Mutating a nanobody against a DUF2007 protein

The target is a DUF2007 domain-containing protein from Methanosarcinales.

Target sequence: MLSRKISVSLCSGKTAFEVNVFTGIDLKRAGKILKAKVITPQIIIFDHGEAEVSLFPAGRMLVKHVKTEDEALQVAKTMLETINGQ

Starting nanobody, numbered sequentially along the chain: QVQLVESGGGLVQTGDSLRLSCAASGRTSSIKPMGWFRQAPGKERELVAAISEFGSYIYYADFAKGRFTISRDNAKNMLYLRMSSLKPEDTAVYYCAASEVGIISRSPEGYDYWGQGTQVTVSS

Computed backbone of the complex, before any changes:
């Protein structure tokens, strides 16, 4: 049963979606778990299949190279499951 | 603590099909996504296809789409790659890989366990 809001919107003129999971993220911990290719205090960047994901401390994500809102939503859910399962 | 062993490689002709298998053993309950990488001489290892723990998400590299099919059988701890319409540029060593986290990375650094590889050679 989900009590957390997740919002998804298409970035203007792009093949990218902004996803907000509305929770603070420890980027250093998340980056290690997600095996991110870039880990900084301000941003982590990781791949999930075709998707490239930028994740920010407040839980905002930019999901590139997906075609639909549903795909972007599933990437965000997979990310949350991954970092919360560790 | 996880061992991966590939099989099924060989010498085939252009247009042929080939099925690769990968057997996982050891602490297989820790495995989440699995994938196939390939490496041709002088090139970097590249992802061919990957499949999530329960098969709900599958990724194919552009060169594999429409020609290759990845699948897994968790009861048997097996990963498969069916390759059809093979071309000389598919010649490579094919590696089975597995990760303990649910993210499907496109880079080799995202995978924790590797097999020794199986050679596929496609003649013209």
């Amino acid at each position: 049963m989900l009590s957390r809001k997740i919002s998804v919107s298409l970035c203007s003129g792009k093949t990218a979606f902004e996803v907000n999971v509305f929770t603070g993220i420890d980027l250093k911990r998340a980056g290690k778990i997600l095996k991110a290719k870039v880990i900084t205090p301000q941003i982590i960047i990781f791949d999930h299949g075709e998707a490239e994901v930028s994740l920010f401390p407040a839980g905002r994500m930019l999901v590139k190279h997906v075609k639909t809102e549903d795909e972007a939503l599933q990437v965000a859910k997979t990310m949350l499951e991954t970092i919360n399962g560790q | 603590q996880v061992q991966l062993v590939e099989s099924g490689g060989g010498l085939v002709q252009t247009g042929d099909s080939l099925r690769l298998s990968c057997a996982a053993s050891g602490r297989t309950s820790s495995i989440k996504p699995m994938g196939w990488f390939r490496q041709a001489p002088g090139k970097e290892r590249e992802l061919v296809a990957a499949i999530s723990e329960f098969g709900s998400y599958i990724y194919y590299a552009d060169f594999a789409k429409g020609r290759f099919t990845i699948s897994r059988d968790n009861a048997k701890n097996m990963l498969y790659l069916r390759m059809s319409s093979l071309k000389p540029e598919d010649t490579a060593v094919y590696y089975c890989a597995a990760s303990e986290v649910g993210i499907i990375s496109r880079s080799p650094e995202g995978y924790d366990y590797w097999g020794q590889g199986t050679q596929v050679t496609v003649s013209s």

All structures and binding effects described here are computed, and none is measured.

In the binder's CDR3 loop, I104 rests against the target's H48 and G49 and hydrogen-bonds to both through its backbone, while E109 grazes target K35. Is the I104->P + E109->F variant predicted to bind more strongly or more weakly than the start? Far more weakly, with no reliable pose. Proline lacks a backbone NH and may disrupt those bonds, though the two mutations cannot be separated. The start remains the reference, meaning the best design so far.

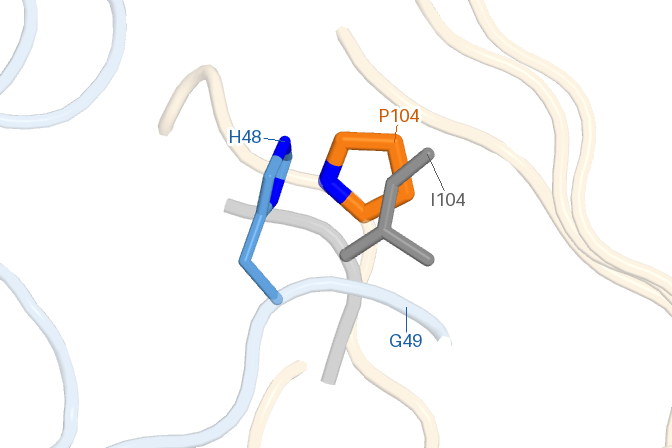
I104->P is overlaid on the earlier pose near H48 and G49, with the old side chain gray, the new one orange and target residues blue. These views use one predicted model apiece and draw its polar contacts as dashes; only those that persist from model to model count as bonds in the text.

S107 in CDR3 has no stable contact with the target. How would predicted affinity compare with only S107->R changed? It is higher, and this variant becomes the reference. The arginine hydrogen-bonds to the backbone of target K35 and lies against K37, so its reach probably outweighs the nearby positive charges. A like-charge approach between binder D62 and target E50 also disappears.

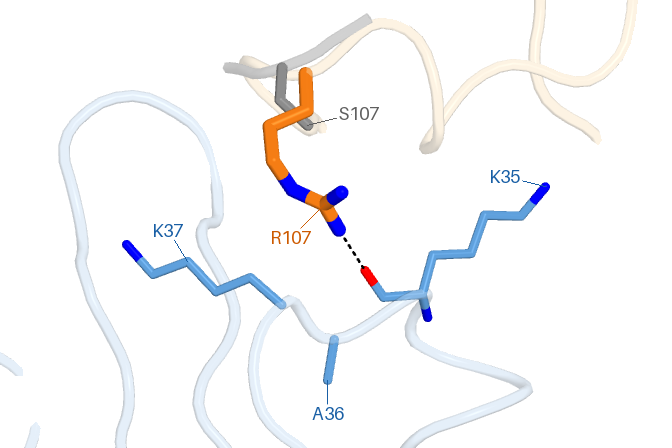
S107->R is shown with target K35, A36 and K37.

S99 in CDR3 only brushes target K35. Is it true that S99->R would impair recognition? Yes, predicted recognition is severely impaired, and no convincing complex emerges. Crowding or repulsion from K35 may be responsible.

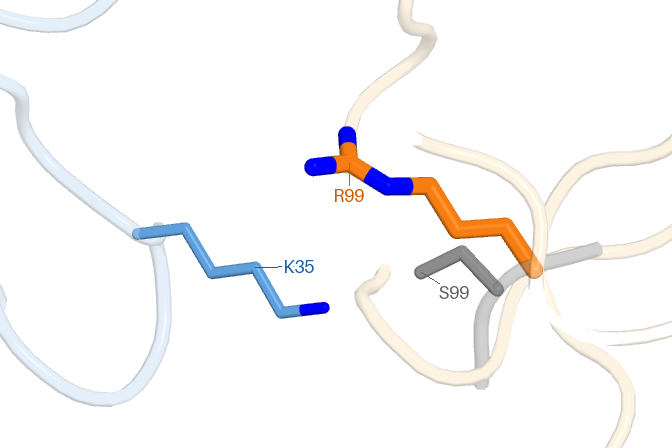
S99->R is shown with target K35.

Y59 in the binder's CDR2 lies against target loop residues G49 and E50. Is Y59->Q a gain, a loss or neutral for binding? A large predicted loss, leaving the binder's placement uncertain. A flat ring probably covers this loop better than a flexible polar chain.

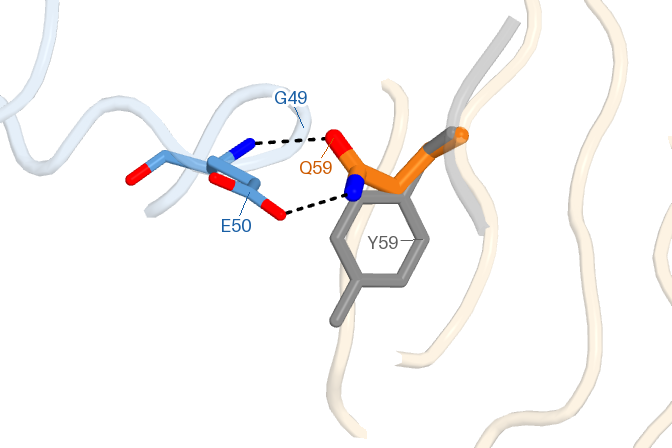
Y59->Q is shown with target G49 and E50.

Binder G102 skims target H48, T78 and T82, while nearby I104 holds H48 and G49. Does G102->R + I104->Y favour or disfavour binding? It strongly disfavours predicted binding, and no dependable pose is found. Both mutations add bulk where CDR3 meets the target, so either could crowd the fit.

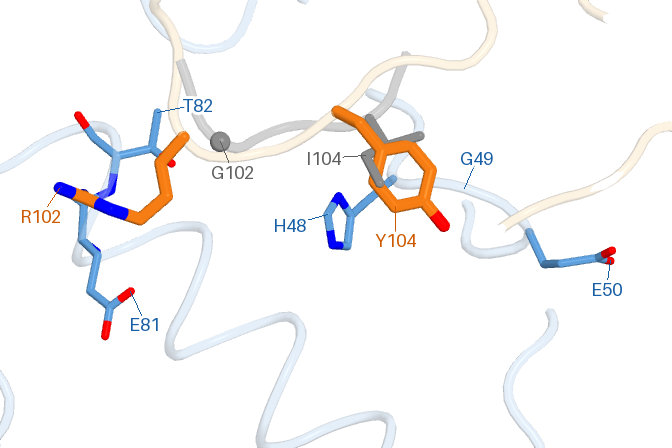
G102->R + I104->Y is overlaid on the earlier pose near target H48, G49, E50, E81 and T82.

D112 in CDR3 forms a salt bridge with target K35. Does D112->A reduce binding? Yes, predicted binding falls sharply, and the docking becomes uncertain. Alanine cannot pair with lysine, which suggests that the bridge is an important anchor.

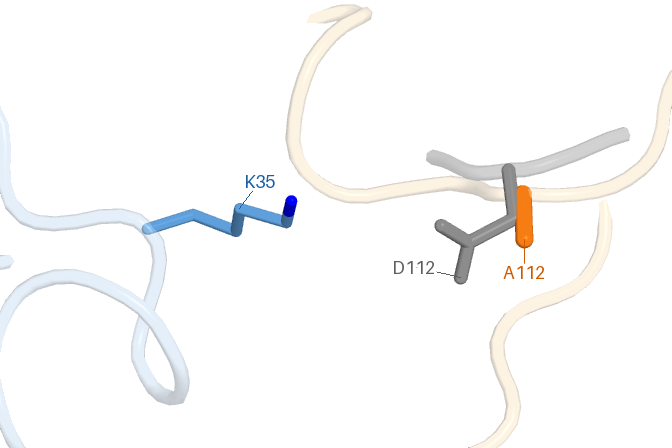
D112->A is shown with target K35.

Binder I104 contacts target H48 and G49, and binder R107 contacts K35 and K37. Is I104->F + R107->S a stronger or a weaker binder than the reference? A much weaker one in the prediction, without a settled pose. Restoring serine gives up an earlier gain. Yet this variant differs from the start, which does dock, only by I104->F, so the larger ring probably fits poorly too.

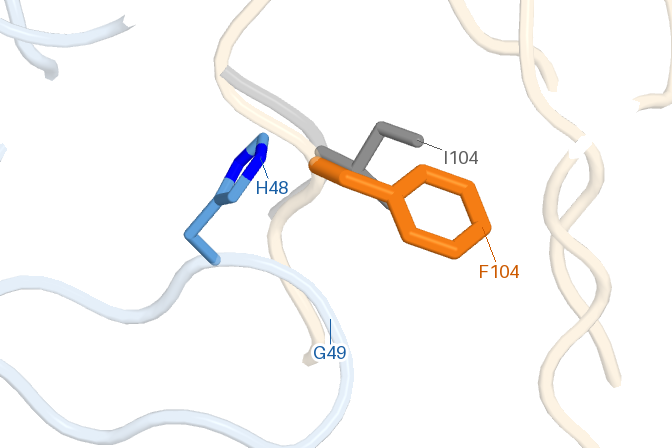
I104->F is shown with target H48 and G49.

Y57 in CDR2 leans on target G49 and hydrogen-bonds to the backbone of E50. How would a binder differing only by Y57->R compare? Its expected affinity is far lower, and it cannot be placed reliably. Arginine can donate hydrogen bonds, but presumably cannot reproduce tyrosine's fit against the loop.

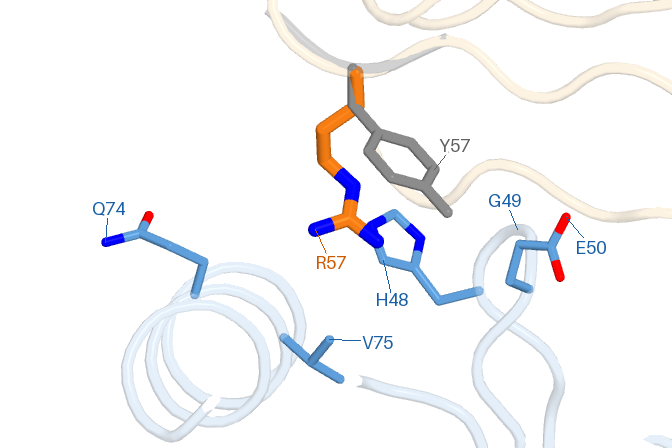
Y57->R is overlaid on the earlier pose near target H48, G49 and E50.

Binder R107 bonds to the backbone of target K35 and rests on K37. Would it be true to say that R107->Q impairs recognition? Yes, modelled recognition suffers greatly, with no clear bound arrangement. Glutamine is shorter and uncharged, but the start docks with serine here, so lost arginine contacts do not explain the whole drop.

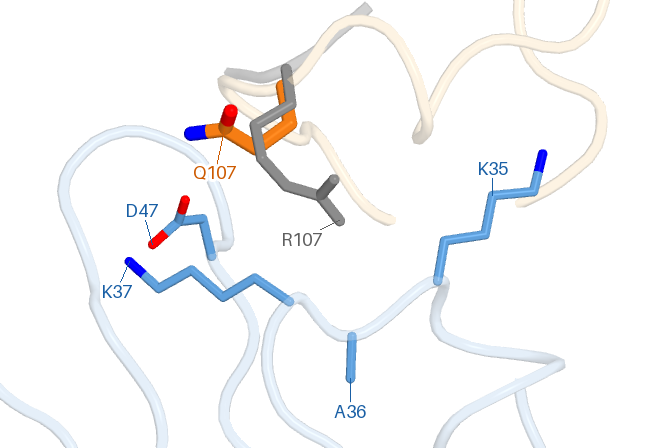
R107->Q is shown with target K35, A36, K37 and D47.

G110 in CDR3 makes only glancing contact with target K35. Does G110->D count as a gain, a loss or neutral? A heavy predicted loss, yielding no trustworthy complex. Although an acid near lysine looks attractive, the loop may need glycine's small size or backbone freedom.

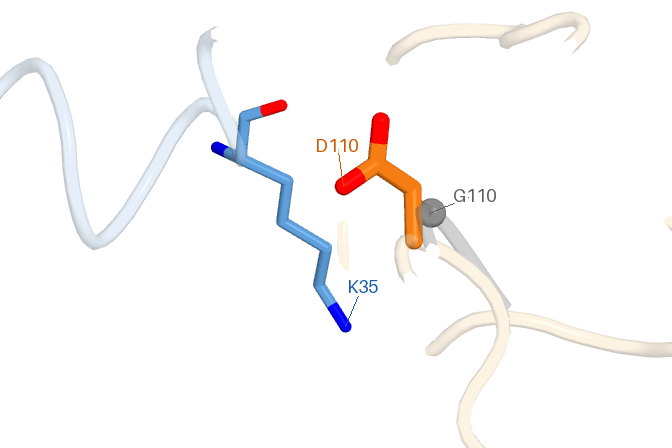
G110->D is overlaid on the earlier pose near target K35.

Binder Y59 covers target G49 and the acidic E50. Does Y59->R favour binding or disfavour it? It is predicted to disfavour it greatly, and the pose is unresolved. As with glutamine, the missing ring seems to matter, and a charge opposite to that of E50 does not compensate.

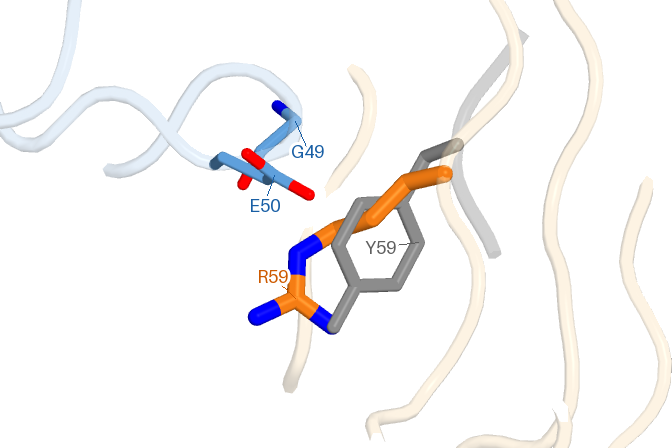
Y59->R is shown with target G49 and E50.

F54 in CDR2 has no lasting target contact, while V101 in CDR3 sits against T82 on a target helix. Does F54->K + V101->T reduce binding? No, predicted binding increases, and both mutations join the reference. K54 also lacks a steady partner, and T101 keeps the T82 contact, probably because threonine resembles valine in shape. These contacts do not explain the gain, and neither mutation can be credited alone.

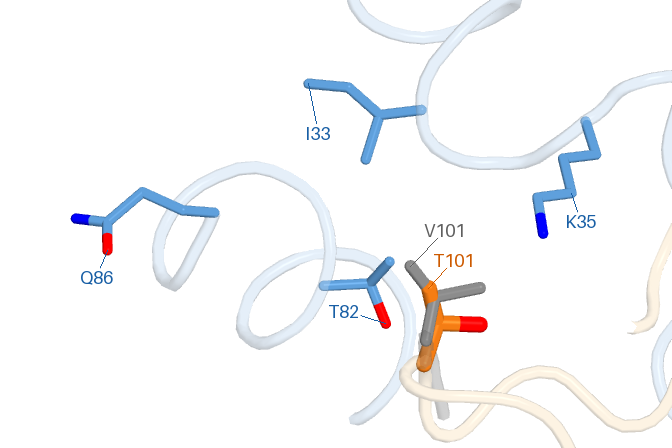
V101->T is shown with target I33, K35, T82 and Q86.

P33 in the binder's CDR1 does not consistently touch the target. Does P33->A make a stronger binder or a weaker one? A stronger one by prediction, and it becomes the reference. Alanine makes no steady contact either, but binder Y57 now reaches target H48, while binder I103 loses contact with T82. Removing proline's constraint may let neighbouring loops settle differently.

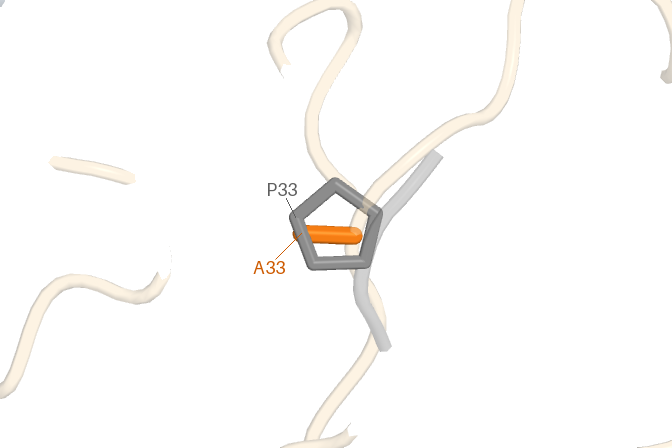
P33->A is shown with no target residue close enough to draw.

Binder Y59 still lies on target G49 and E50. With only Y59->L changed, how would affinity compare? Computed affinity is lower, so tyrosine stays. Leucine keeps both contacts, but binder Y57 loses H48, and binder R106 stops resting on D47 while also leaving the like-charged K37. The drop is milder than those with glutamine or arginine in an earlier reference, suggesting that a hydrophobic side chain partly replaces the ring.

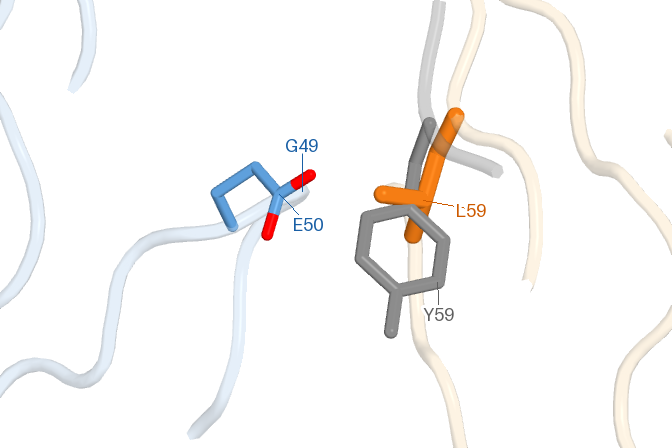
Y59->L is shown with target G49 and E50.

I103 in CDR3 nestles against the target's hydrophobic L34 and F46. Is it true that I103->L would impair recognition? Yes, predicted recognition declines. Leucine keeps both partners and adds H48, and binder R106 gains a hydrogen bond to the backbone of target E50. The contacts do not account for the loss, though isoleucine's branching near the backbone may suit the site better.

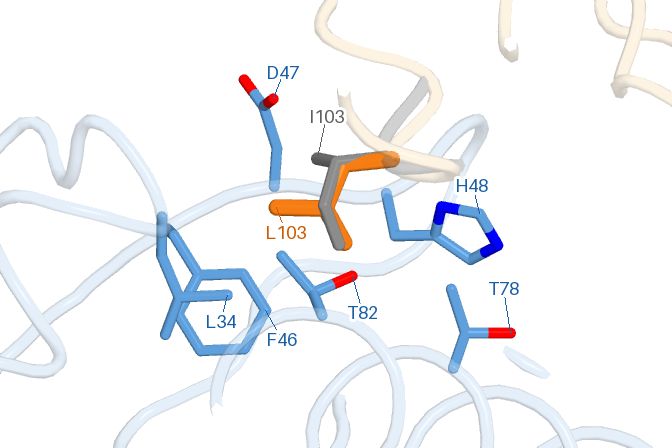
I103->L is shown with target residues including L34, F46 and H48.

Binder Y57 touches target H48 and G49 and bonds to the E50 backbone, while binder S99 grazes K35. Is Y57->H + S99->D a gain, a loss or neutral? A large predicted loss, with no credible pose, so the reference stands. Histidine may be too short to make tyrosine's hydrogen bond, or position 99 may tolerate neither charge, but the pair leaves the cause open.

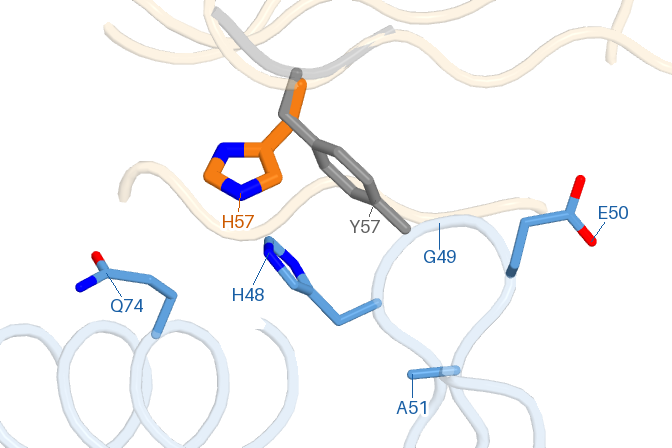
Y57->H is overlaid on the earlier pose near target H48, G49 and E50.

The best design overall carries P33->A + F54->K + V101->T + S107->R. It is predicted to bind far better than the start, with moderate confidence in its modelled interface.

Final sequence: QVQLVESGGGLVQTGDSLRLSCAASGRTSSIKAMGWFRQAPGKERELVAAISEKGSYIYYADFAKGRFTISRDNAKNMLYLRMSSLKPEDTAVYYCAASETGIISRRPEGYDYWGQGTQVTVSS

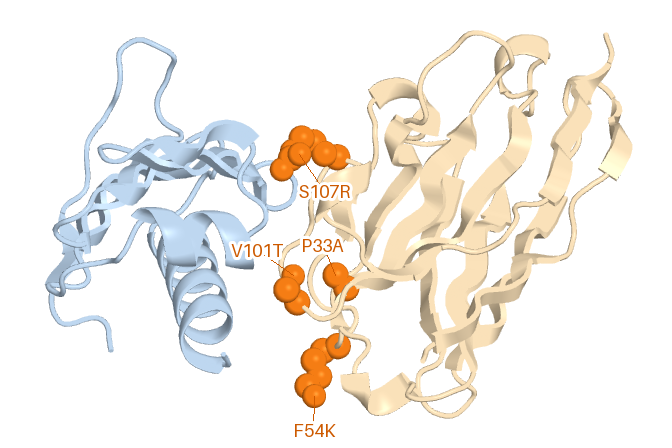
The final complex shows the target in pale blue, the binder in pale orange and side chains that differ from the start as orange spheres.

The predictions favour a binder that grips the target's H48 to E50 stretch with tyrosines at 57 and 59 and an isoleucine at 104 whose backbone is free to hydrogen-bond. They also favour isoleucine at 103 against target L34 and F46, arginine at 107 reaching the K35 backbone and K37, and aspartate at 112 pairing with K35. Binder K65 pairs with target E50 and binder R106 engages D47 and G49, though neither is varied. Alanine at 33 seems to help indirectly, and lysine at 54 with threonine at 101, which rests on target T82, is favoured as a pair.

The predictions argue against replacing either tyrosine, swapping I103 for leucine or removing the D112 salt bridge, and, less cleanly, against proline or aromatic rings at 104. They also discourage arginine at 99 and aspartate at 110. An opposite charge nearby on the target is not reason enough to add a charged side chain, because shape and backbone bonding appear to matter at least as much.